Fitting a nanobody to a helical face of a bacterial PIN domain protein

The site on this bacterial PIN domain protein poses a problem of mixed chemistry. Its helices and loops present leucines, alanines, a methionine and a valine alongside arginines and acidic residues. A binder must cover the nonpolar surface while dealing with charges of both signs, which are costly to take out of water.

The target sequence is: MNVYPDTSFLVSLYALDANSPQAARKMRDPHAVFLLSDLAELELMNALQQRLFRKELKAVEIQASQTAFKEDLQAGVFQRRPVGTGVLYGRALQLSRKWTATLGTRTLDILHVAFALELRADMFFTFDRQQSKLAHAEGLKVF

The starting nanobody (VHH) sequence is: EVQLVESGGGVVQPGGSLRLSCVASRIISSYSWFAWYRQTPGNQRDWLATIRGPFLIFYADSVKGRFTVSRDNAKNTVYLQMNSLRPEDTALYYCRDETDDYWGQGTLVTVSS

Co-folded model of the target and the binder:
Amino acid sequence: MNVYPDTSFLVSLYALDANSPQAARKMRDPHAVFLLSDLAELELMNALQQRLFRKELKAVEIQASQTAFKEDLQAGVFQRRPVGTGVLYGRALQLSRKWTATLGTRTLDILHVAFALELRADMFFTFDRQQSKLAHAEGLKVF
Amino acid sequence: EVQLVESGGGVVQPGGSLRLSCVASRIISSYSWFAWYRQTPGNQRDWLATIRGPFLIFYADSVKGRFTVSRDNAKNTVYLQMNSLRPEDTALYYCRDETDDYWGQGTLVTVSS
Repeated sequence: MNVYPDTSFLVSLYALDANSPQAARKMRDPHAVFLLSDLAELELMNALQQRLFRKELKAVEIQASQTAFKEDLQAGVFQRRPVGTGVLYGRALQLSRKWTATLGTRTLDILHVAFALELRADMFFTFDRQQSKLAHAEGLKVF
Repeated sequence: EVQLVESGGGVVQPGGSLRLSCVASRIISSYSWFAWYRQTPGNQRDWLATIRGPFLIFYADSVKGRFTVSRDNAKNTVYLQMNSLRPEDTALYYCRDETDDYWGQGTLVTVSS
């Protein structure tokens, strides 16, 4: 079972918030294959820096989050698969035409679902309501 | 089901140190979040610190620099090292498995002259 976690899920996994217990429980599924897009990795790293900017976390806590993520990458917790840029943005344009006027989805929300579809995800893990609406509309099983 | 047993509480003078232990009844997953809380009479439990694995450790501002959380997975144990204790640290201290929502029974820490 292929699972696409978006940035909101990854942040709860590598930084402490109200959703961190639930994210931890979802990582225990022995049948899940967790996919990782370059977008999700970029957004996770940037979200950690934004928490430092907002003084919600200290530099040592950010470094700990980064280290934990790097250890999981080295352990094979996430699978990276290439998606061609033209294919990705072509799908994203189709999603935008189909849904944005109705759902009000933002460009990054669209790109995450485009990645999930191109990576052949069966499930989409997110704590973001807007992200969830688009993933559900495209027939992904949403967590 | 997880059972959590705290120990290491006691009476200590201001400026002293104590190390609390929390032993879990089963193997601690690398993704399990464990936390320390404390409670004074008539108040809600206050969050102190949370740990997942060896790297992810977060502290409340009130205890940062004085308290240290660690874990030993071989012993299924989470620790709270408390230094520079103050009378306001007097409380019942709880260990919690945040991931599966289990609480220990608590261990009493009293800081007094």

However believable, the structures and binding effects described here are computed, not measured. Residues are numbered sequentially along each chain, without an antibody numbering scheme.

At the start, the binder's CDR1 rests Tyr31 and Trp33 on largely nonpolar target residues. CDR2 extends across the target's Tyr14, Leu16 and the helix running from Glu61 to Glu71, while CDR3 meets the target's Arg25 and Arg28. Each mutant is made from the best design so far and compared with it.

1. The CDR1 replacement p.Ser32Asp is predicted to be advantageous. Serine forms a hydrogen bond with the target's Arg28, and aspartate turns this into a salt bridge. Matching a positive guanidinium group with a carboxylate probably explains the gain, which comes even though the binder's Phe58 loses contact with target Leu16 and Leu57. Asp32 is carried forward.

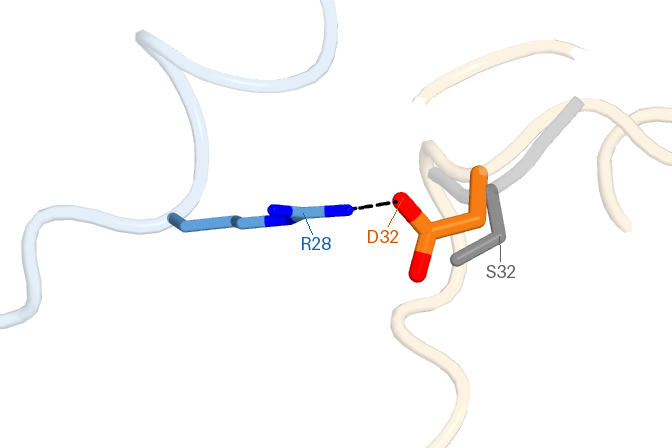
The p.Ser32Asp site, with the old side chain in gray, the new one in orange and target Arg28 in blue. The close-ups each come from a single predicted structure, whose polar contacts are dashed; the text counts only contacts that most of the models share.

2. Combining the reversion p.Asp32Ser with p.Trp33Phe gives a mutant that is inferior by the score. The salt bridge disappears, leaving serine only grazing target Arg28. Phe33 keeps tryptophan's contacts with target Leu16 and Ser20 and adds Ala24. The lost charge pair is the likelier cause, although the two replacements are not separated here. Neither is kept.

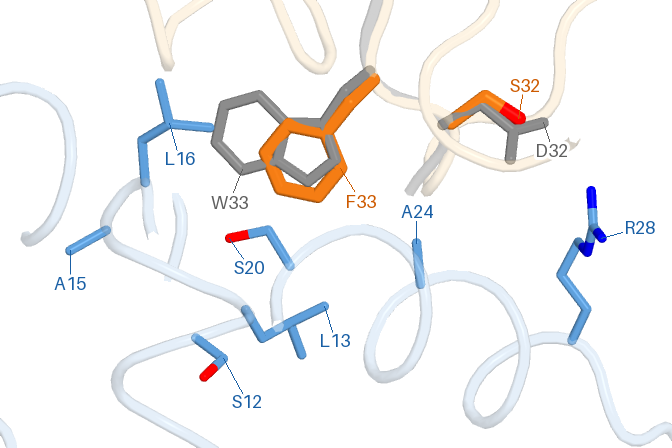
The replacements p.Asp32Ser and p.Trp33Phe, with target residues including Leu16, Ser20, Ala24 and Arg28.

3. With p.Tyr31Phe in CDR1, the design is about level by the score. Phenylalanine lies against target Leu13, Ala24, Met27 and Asp72, as tyrosine does, and also reaches Val77, while the binder's Phe55 and Leu56 lose touch with target Ala68. The hydroxyl seems dispensable, but Tyr31 stays in the best design so far.

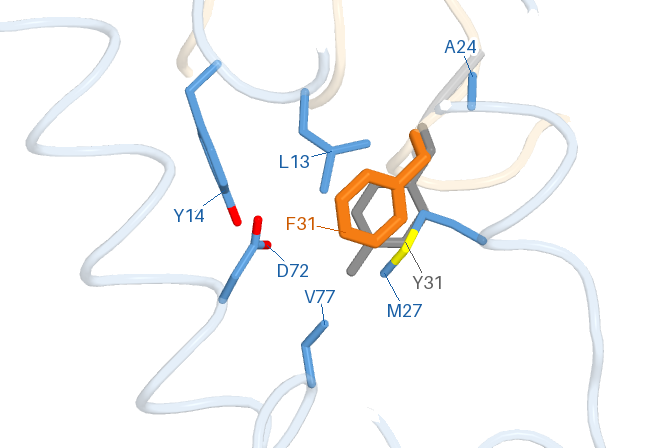
The p.Tyr31Phe site among target Leu13, Tyr14, Ala24, Met27, Asp72 and Val77.

4. Together, p.Tyr31Phe and p.Trp33Phe are predicted to be tolerated, with no clear gain. Binder position 31 gives up target Leu13 and Ala24 and picks up Val77, while position 33 acquires Ala24. The two rings appear to redistribute the nonpolar packing without improving it, and the pair is not adopted.

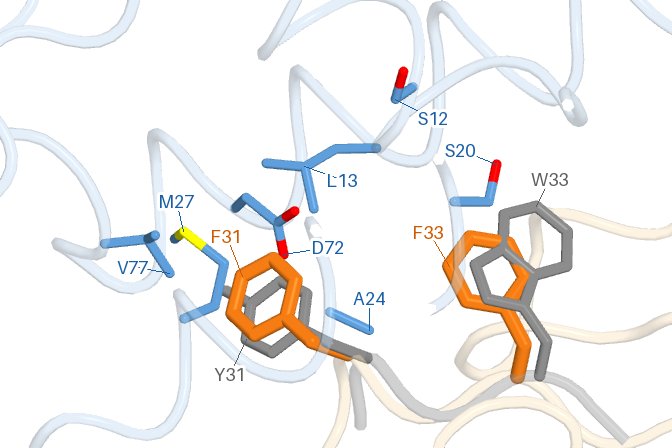
The replacements p.Tyr31Phe and p.Trp33Phe, with target residues including Leu13, Ala24, Met27 and Val77.

5. The CDR1 pair p.Arg26Val and p.Tyr31Asp is far inferior by the score and is dropped. Valine removes a positive charge from the vicinity of target Arg28 but makes no lasting contact. Asp31 loses the ring's packing against target Leu13, Ala24 and Met27 and brings a negative charge close to Asp72. Lost packing and new repulsion probably outweigh any relief at binder position 26.

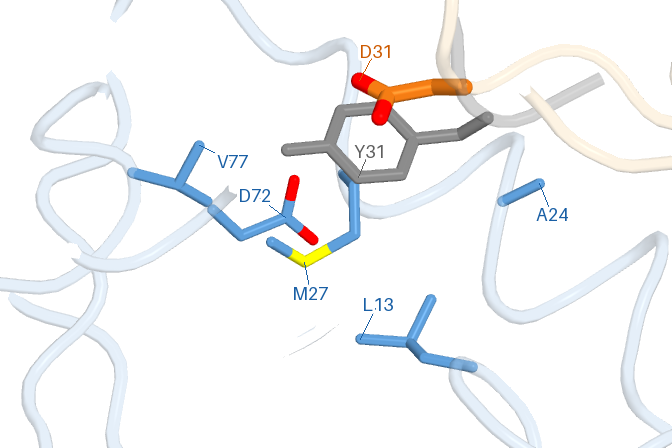
The p.Tyr31Asp site with target Leu13, Ala24, Met27, Asp72 and Val77.

6. In CDR2, p.Leu56Gly is predicted to be severely damaging. Leucine fits among target Tyr14, Ala64, Ser65 and Ala68, whereas the glycine mutant cannot be placed reliably on the target. Small residues on a helix leave room for a partner's side chain, and glycine presumably leaves that space empty while loosening the loop. Leu56 stays.

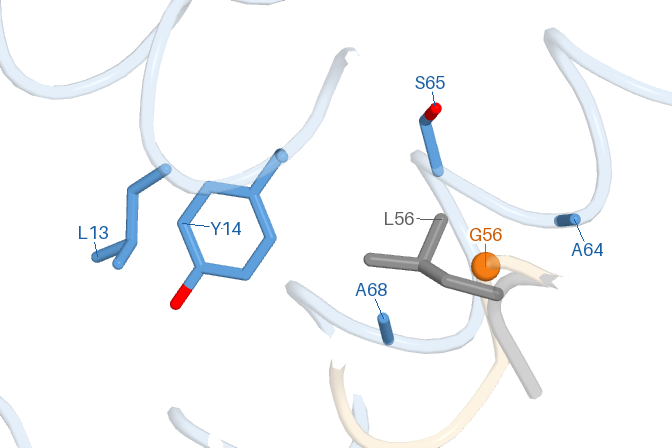
The p.Leu56Gly mutant laid onto the earlier design's pose, with target Leu13, Tyr14, Ala64, Ser65 and Ala68.

7. Another CDR2 replacement, p.Thr50Ile, is predicted to be tolerated and leaves the score essentially unchanged. Threonine only brushes target Leu16, while isoleucine settles against it. The hydrophobic match is chemically reasonable, but a closer contact need not make a better design, and Thr50 is retained.

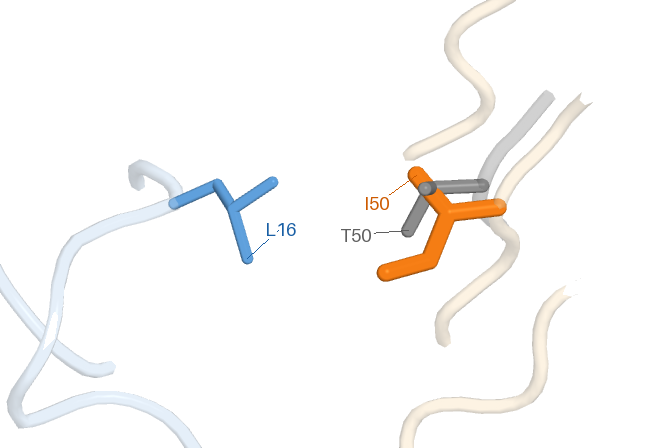
The p.Thr50Ile site beside target Leu16.

8. The mutant carrying p.Phe55Met and p.Phe58Arg, both in CDR2, is inferior by the score. Phe55 spans target Thr67, Ala68 and Glu71, of which methionine keeps only Thr67. Arg58 still lies against target Glu61 and adds a salt bridge to it. That charge pair apparently cannot repay the loss of two aromatic rings, so both phenylalanines remain.

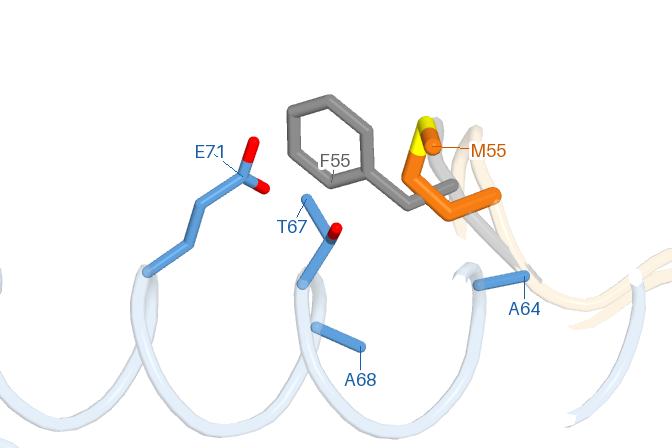
The p.Phe55Met site with target Ala64, Thr67, Ala68 and Glu71.

9. By the score, p.Arg52Pro in CDR2 is far inferior. Arginine donates a hydrogen bond to the backbone of target Leu13 and leans on Tyr14, whereas proline holds no steady contact. The binder shifts, and its Phe55 leaves target Thr67 and Ala68. Both the missing donor and proline's constraint on the loop may contribute. Arg52 is kept.

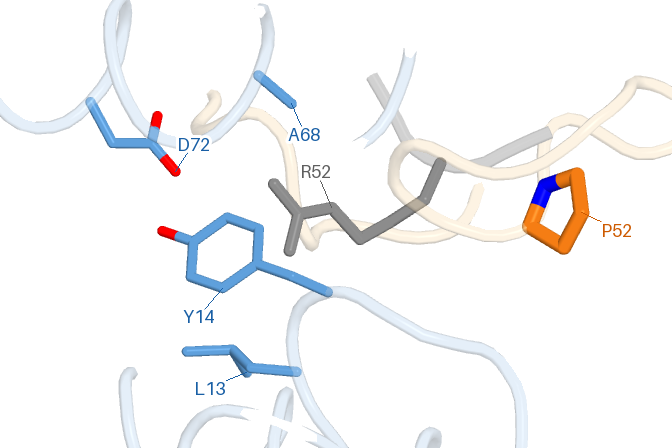
The p.Arg52Pro site with target Leu13, Tyr14, Ala68 and Asp72.

10. Making p.Trp33Tyr in CDR1 with p.Asp100Gln in CDR3 is predicted to be highly damaging. Beforehand, Trp33 covers target Leu16 and Ser20, and Asp100 pairs with target Arg28. The mutant has no dependable binding arrangement, so its contacts cannot explain the result. A hydroxyl in nonpolar surroundings and a lost negative charge are both possible causes. Neither replacement goes forward.

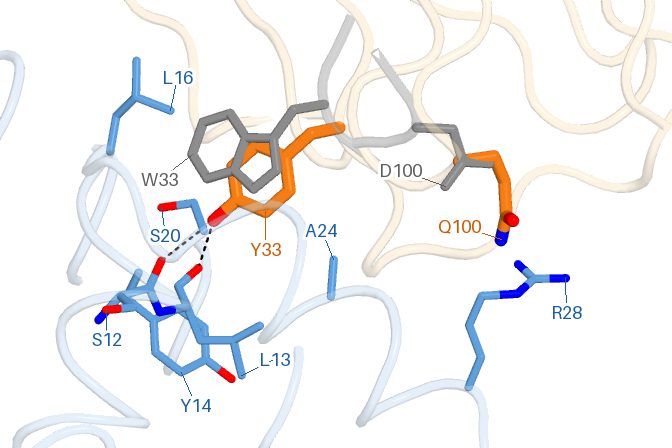
The replacements p.Trp33Tyr and p.Asp100Gln, with target residues including Leu13, Leu16, Ser20 and Arg28.

11. Enlarging a CDR2 ring with p.Phe55Trp makes no appreciable difference by the score. Tryptophan touches the same target residues as phenylalanine: Thr67, Ala68 and Glu71. The extra bulk seems to find nothing more to cover, and the best design so far keeps Phe55.

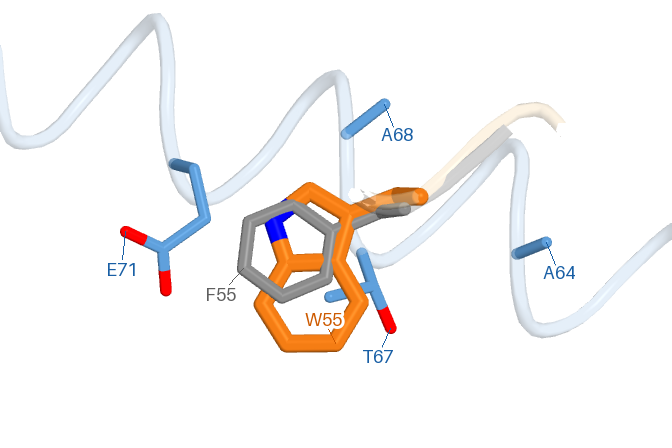
The p.Phe55Trp site alongside target Ala64, Thr67, Ala68 and Glu71.

12. The CDR2 replacements p.Thr50Asn and p.Leu56Lys are together predicted to be very damaging. Asn50 loses threonine's light touch on target Leu16. Lys56 leaves the hollow by target Tyr14, Ala64, Ser65 and Ala68 and lies on Leu16 instead. The binder moves, breaking the hydrogen bond from its Arg52 to target Leu13. The cost of burying a charge in leucine's place could explain the movement, and the mutant is set aside.

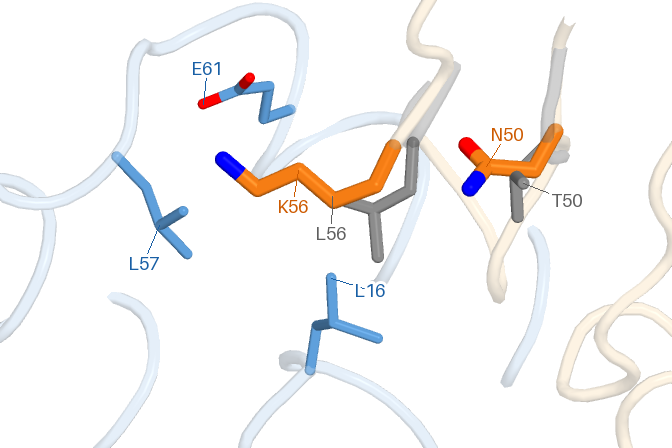
The replacements p.Thr50Asn and p.Leu56Lys with target Leu16, Leu57 and Glu61, the old binder laid onto the new pose.

13. A mutant with p.Asp32Tyr and p.Leu56Arg is inferior by the score and is not retained. Tyr32 rests against target Arg28 but cannot form a salt bridge. Arg56, like lysine, abandons leucine's contacts for target Leu16, and the shifted binder again loses its hydrogen bond to the backbone of target Leu13. The repetition suggests that a long cation suits position 56 poorly, though neither cation is tested alone.

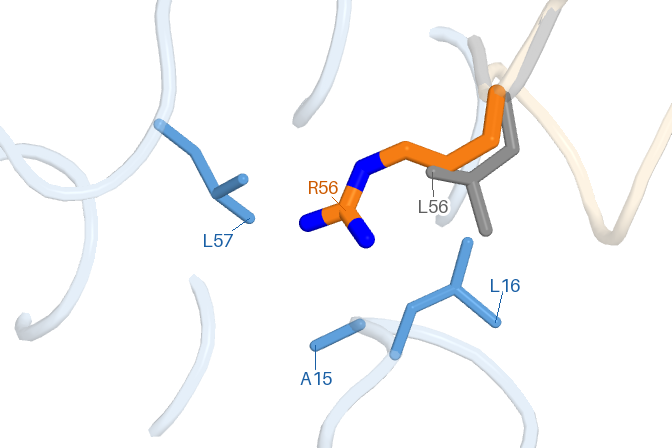
The p.Leu56Arg site with target Ala15, Leu16 and Leu57, the old binder laid onto the new pose.

14. Pairing p.Tyr31Leu with p.Leu56Phe is predicted to be severely damaging. The original side chains occupy separate patches, around target Met27 and Ala64 respectively, and no trustworthy placement emerges for the mutant. Both new residues are hydrophobic, so shape probably matters at one or both positions. The best design so far is unchanged.

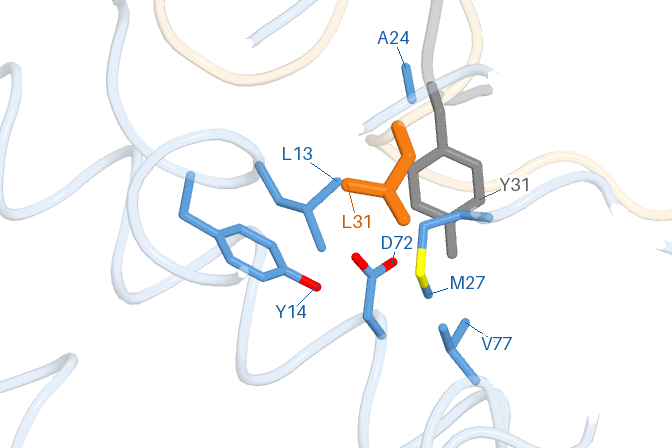
The p.Tyr31Leu site with target Leu13, Tyr14, Ala24, Met27, Asp72 and Val77.

15. Pairing p.Trp33Phe with p.Phe58Trp yields a design that is superior by the score. Phe33 retains target Leu16 and Ser20 and adds Leu13 and Ala24, which the binder's Tyr31 relinquishes. Where Phe58 touches only target Glu61, Trp58 also covers Ala15 and Leu16. Earlier mutants containing Phe33 bring no gain, so the benefit may come from Trp58 or from how the two rings share this surface. Both are carried forward.

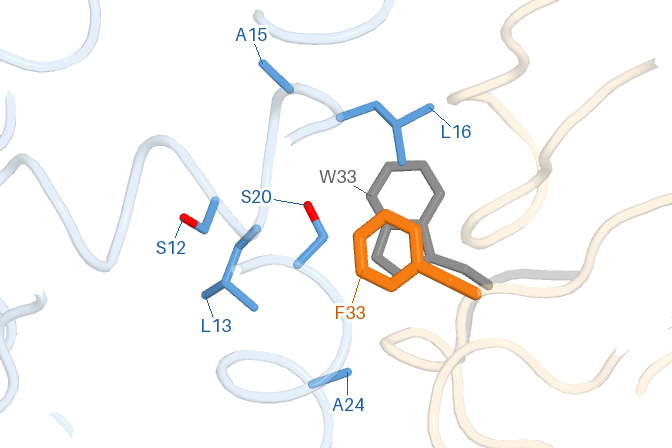
The p.Trp33Phe site among target Ser12, Leu13, Ala15, Leu16, Ser20 and Ala24.

16. On its own, p.Asp100Ser in CDR3 is predicted to be damaging. Aspartate forms a salt bridge with target Arg28, while serine finds no stable partner. The arginine thus appears to favor a second carboxylate even with the binder's Asp32 present, and Asp100 stays.

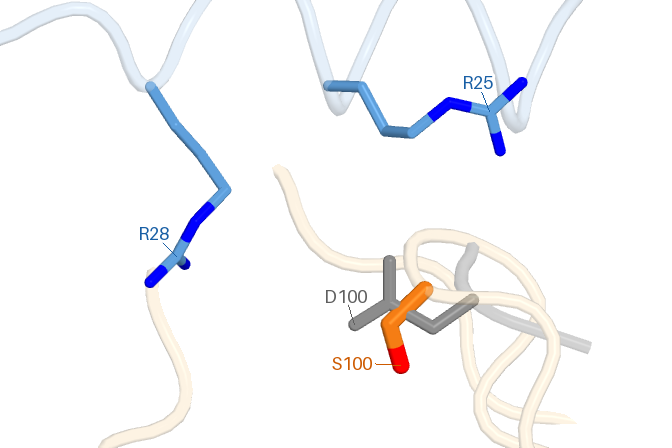
The p.Asp100Ser site with target Arg25 and Arg28.

17. In CDR1, p.Ser30Arg with p.Tyr31Phe is predicted to be advantageous. Ser30 has no persistent contact, but arginine forms a salt bridge with target Asp72 and lies against Val77. Phe31 gives up tyrosine's hydrogen bond to target Asp72 while still touching that residue, keeps Met27 and Val77, and regains Leu13 and Ala24. The neutral result of p.Tyr31Phe earlier points toward Arg30, but the background has changed and both may contribute. Both are adopted.

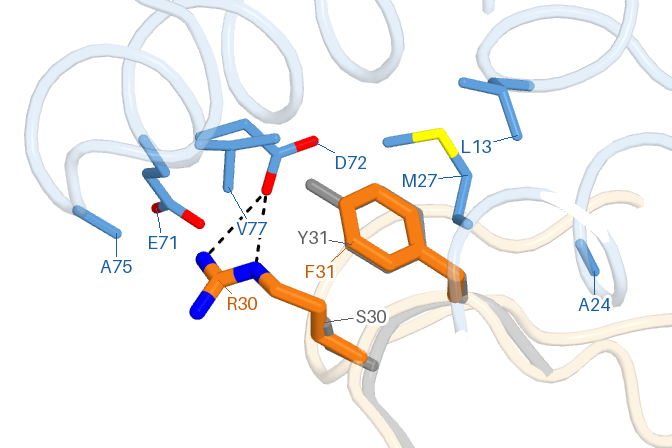
The replacements p.Ser30Arg and p.Tyr31Phe, with target residues including Leu13, Ala24, Met27, Asp72 and Val77.

18. The combination of p.Tyr59His in CDR2 and p.Asp100Arg in CDR3 is far inferior by the score. Neither residue at binder position 59 engages the target steadily. Arg100 touches target Arg28, but sets like charges side by side where there was a salt bridge. This reversal is the probable cause, in keeping with the smaller loss for neutral serine, and the mutant is discarded.

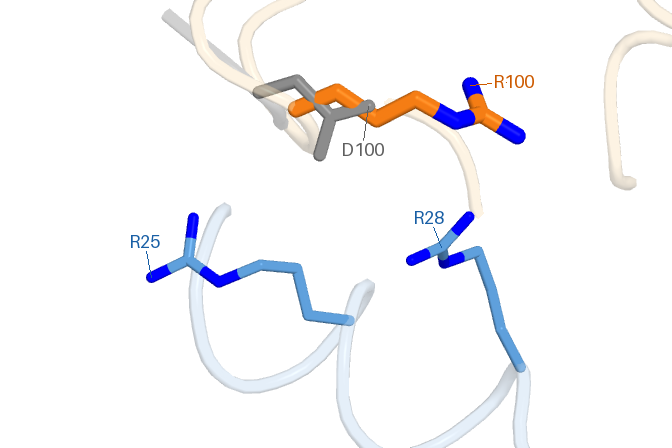
The p.Asp100Arg site with target Arg25 and Arg28.

The best design overall is mutant 17, which carries p.Ser30Arg, p.Tyr31Phe, p.Ser32Asp, p.Trp33Phe and p.Phe58Trp. It is far superior to the start by the score, and its interface is predicted with confidence.

Its sequence is: EVQLVESGGGVVQPGGSLRLSCVASRIISRFDFFAWYRQTPGNQRDWLATIRGPFLIWYADSVKGRFTVSRDNAKNTVYLQMNSLRPEDTALYYCRDETDDYWGQGTLVTVSS

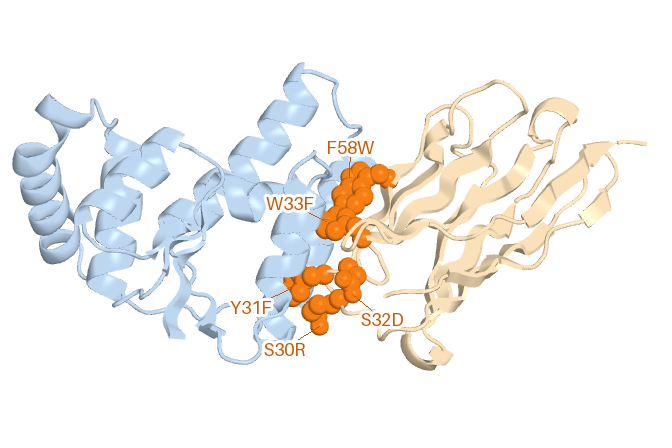
The whole final complex, with the target in pale blue, the binder in pale orange and the side chains that differ from the start as orange spheres.

Against this target, the predictions favor well-fitted nonpolar side chains flanked by matched charges. In the binder, that means aromatic rings at positions 31 and 33, over target Leu13, Leu16, Ala24 and Met27, with Phe33 accompanied by Trp58 on target Ala15 and Leu16. It also means leucine at position 56, between target Tyr14 and the helix bearing Ala64 and Ala68. Binder Asp32 and Asp100 pair with target Arg28, while binder Arg30 and Arg52 pair with target Asp72, and Arg52 also hydrogen-bonds to the backbone of target Leu13. Binder positions 50 and 55 accept isoleucine and tryptophan respectively, without gain.

The predictions disfavor removing either acid that faces target Arg28, and placing glycine at binder position 56 or proline at 52. Paired replacements further suggest avoiding like charges opposite target Arg28 or Asp72 at binder positions 100 and 31, a cation at 56, and the assumption that one hydrophobic shape can stand in for another.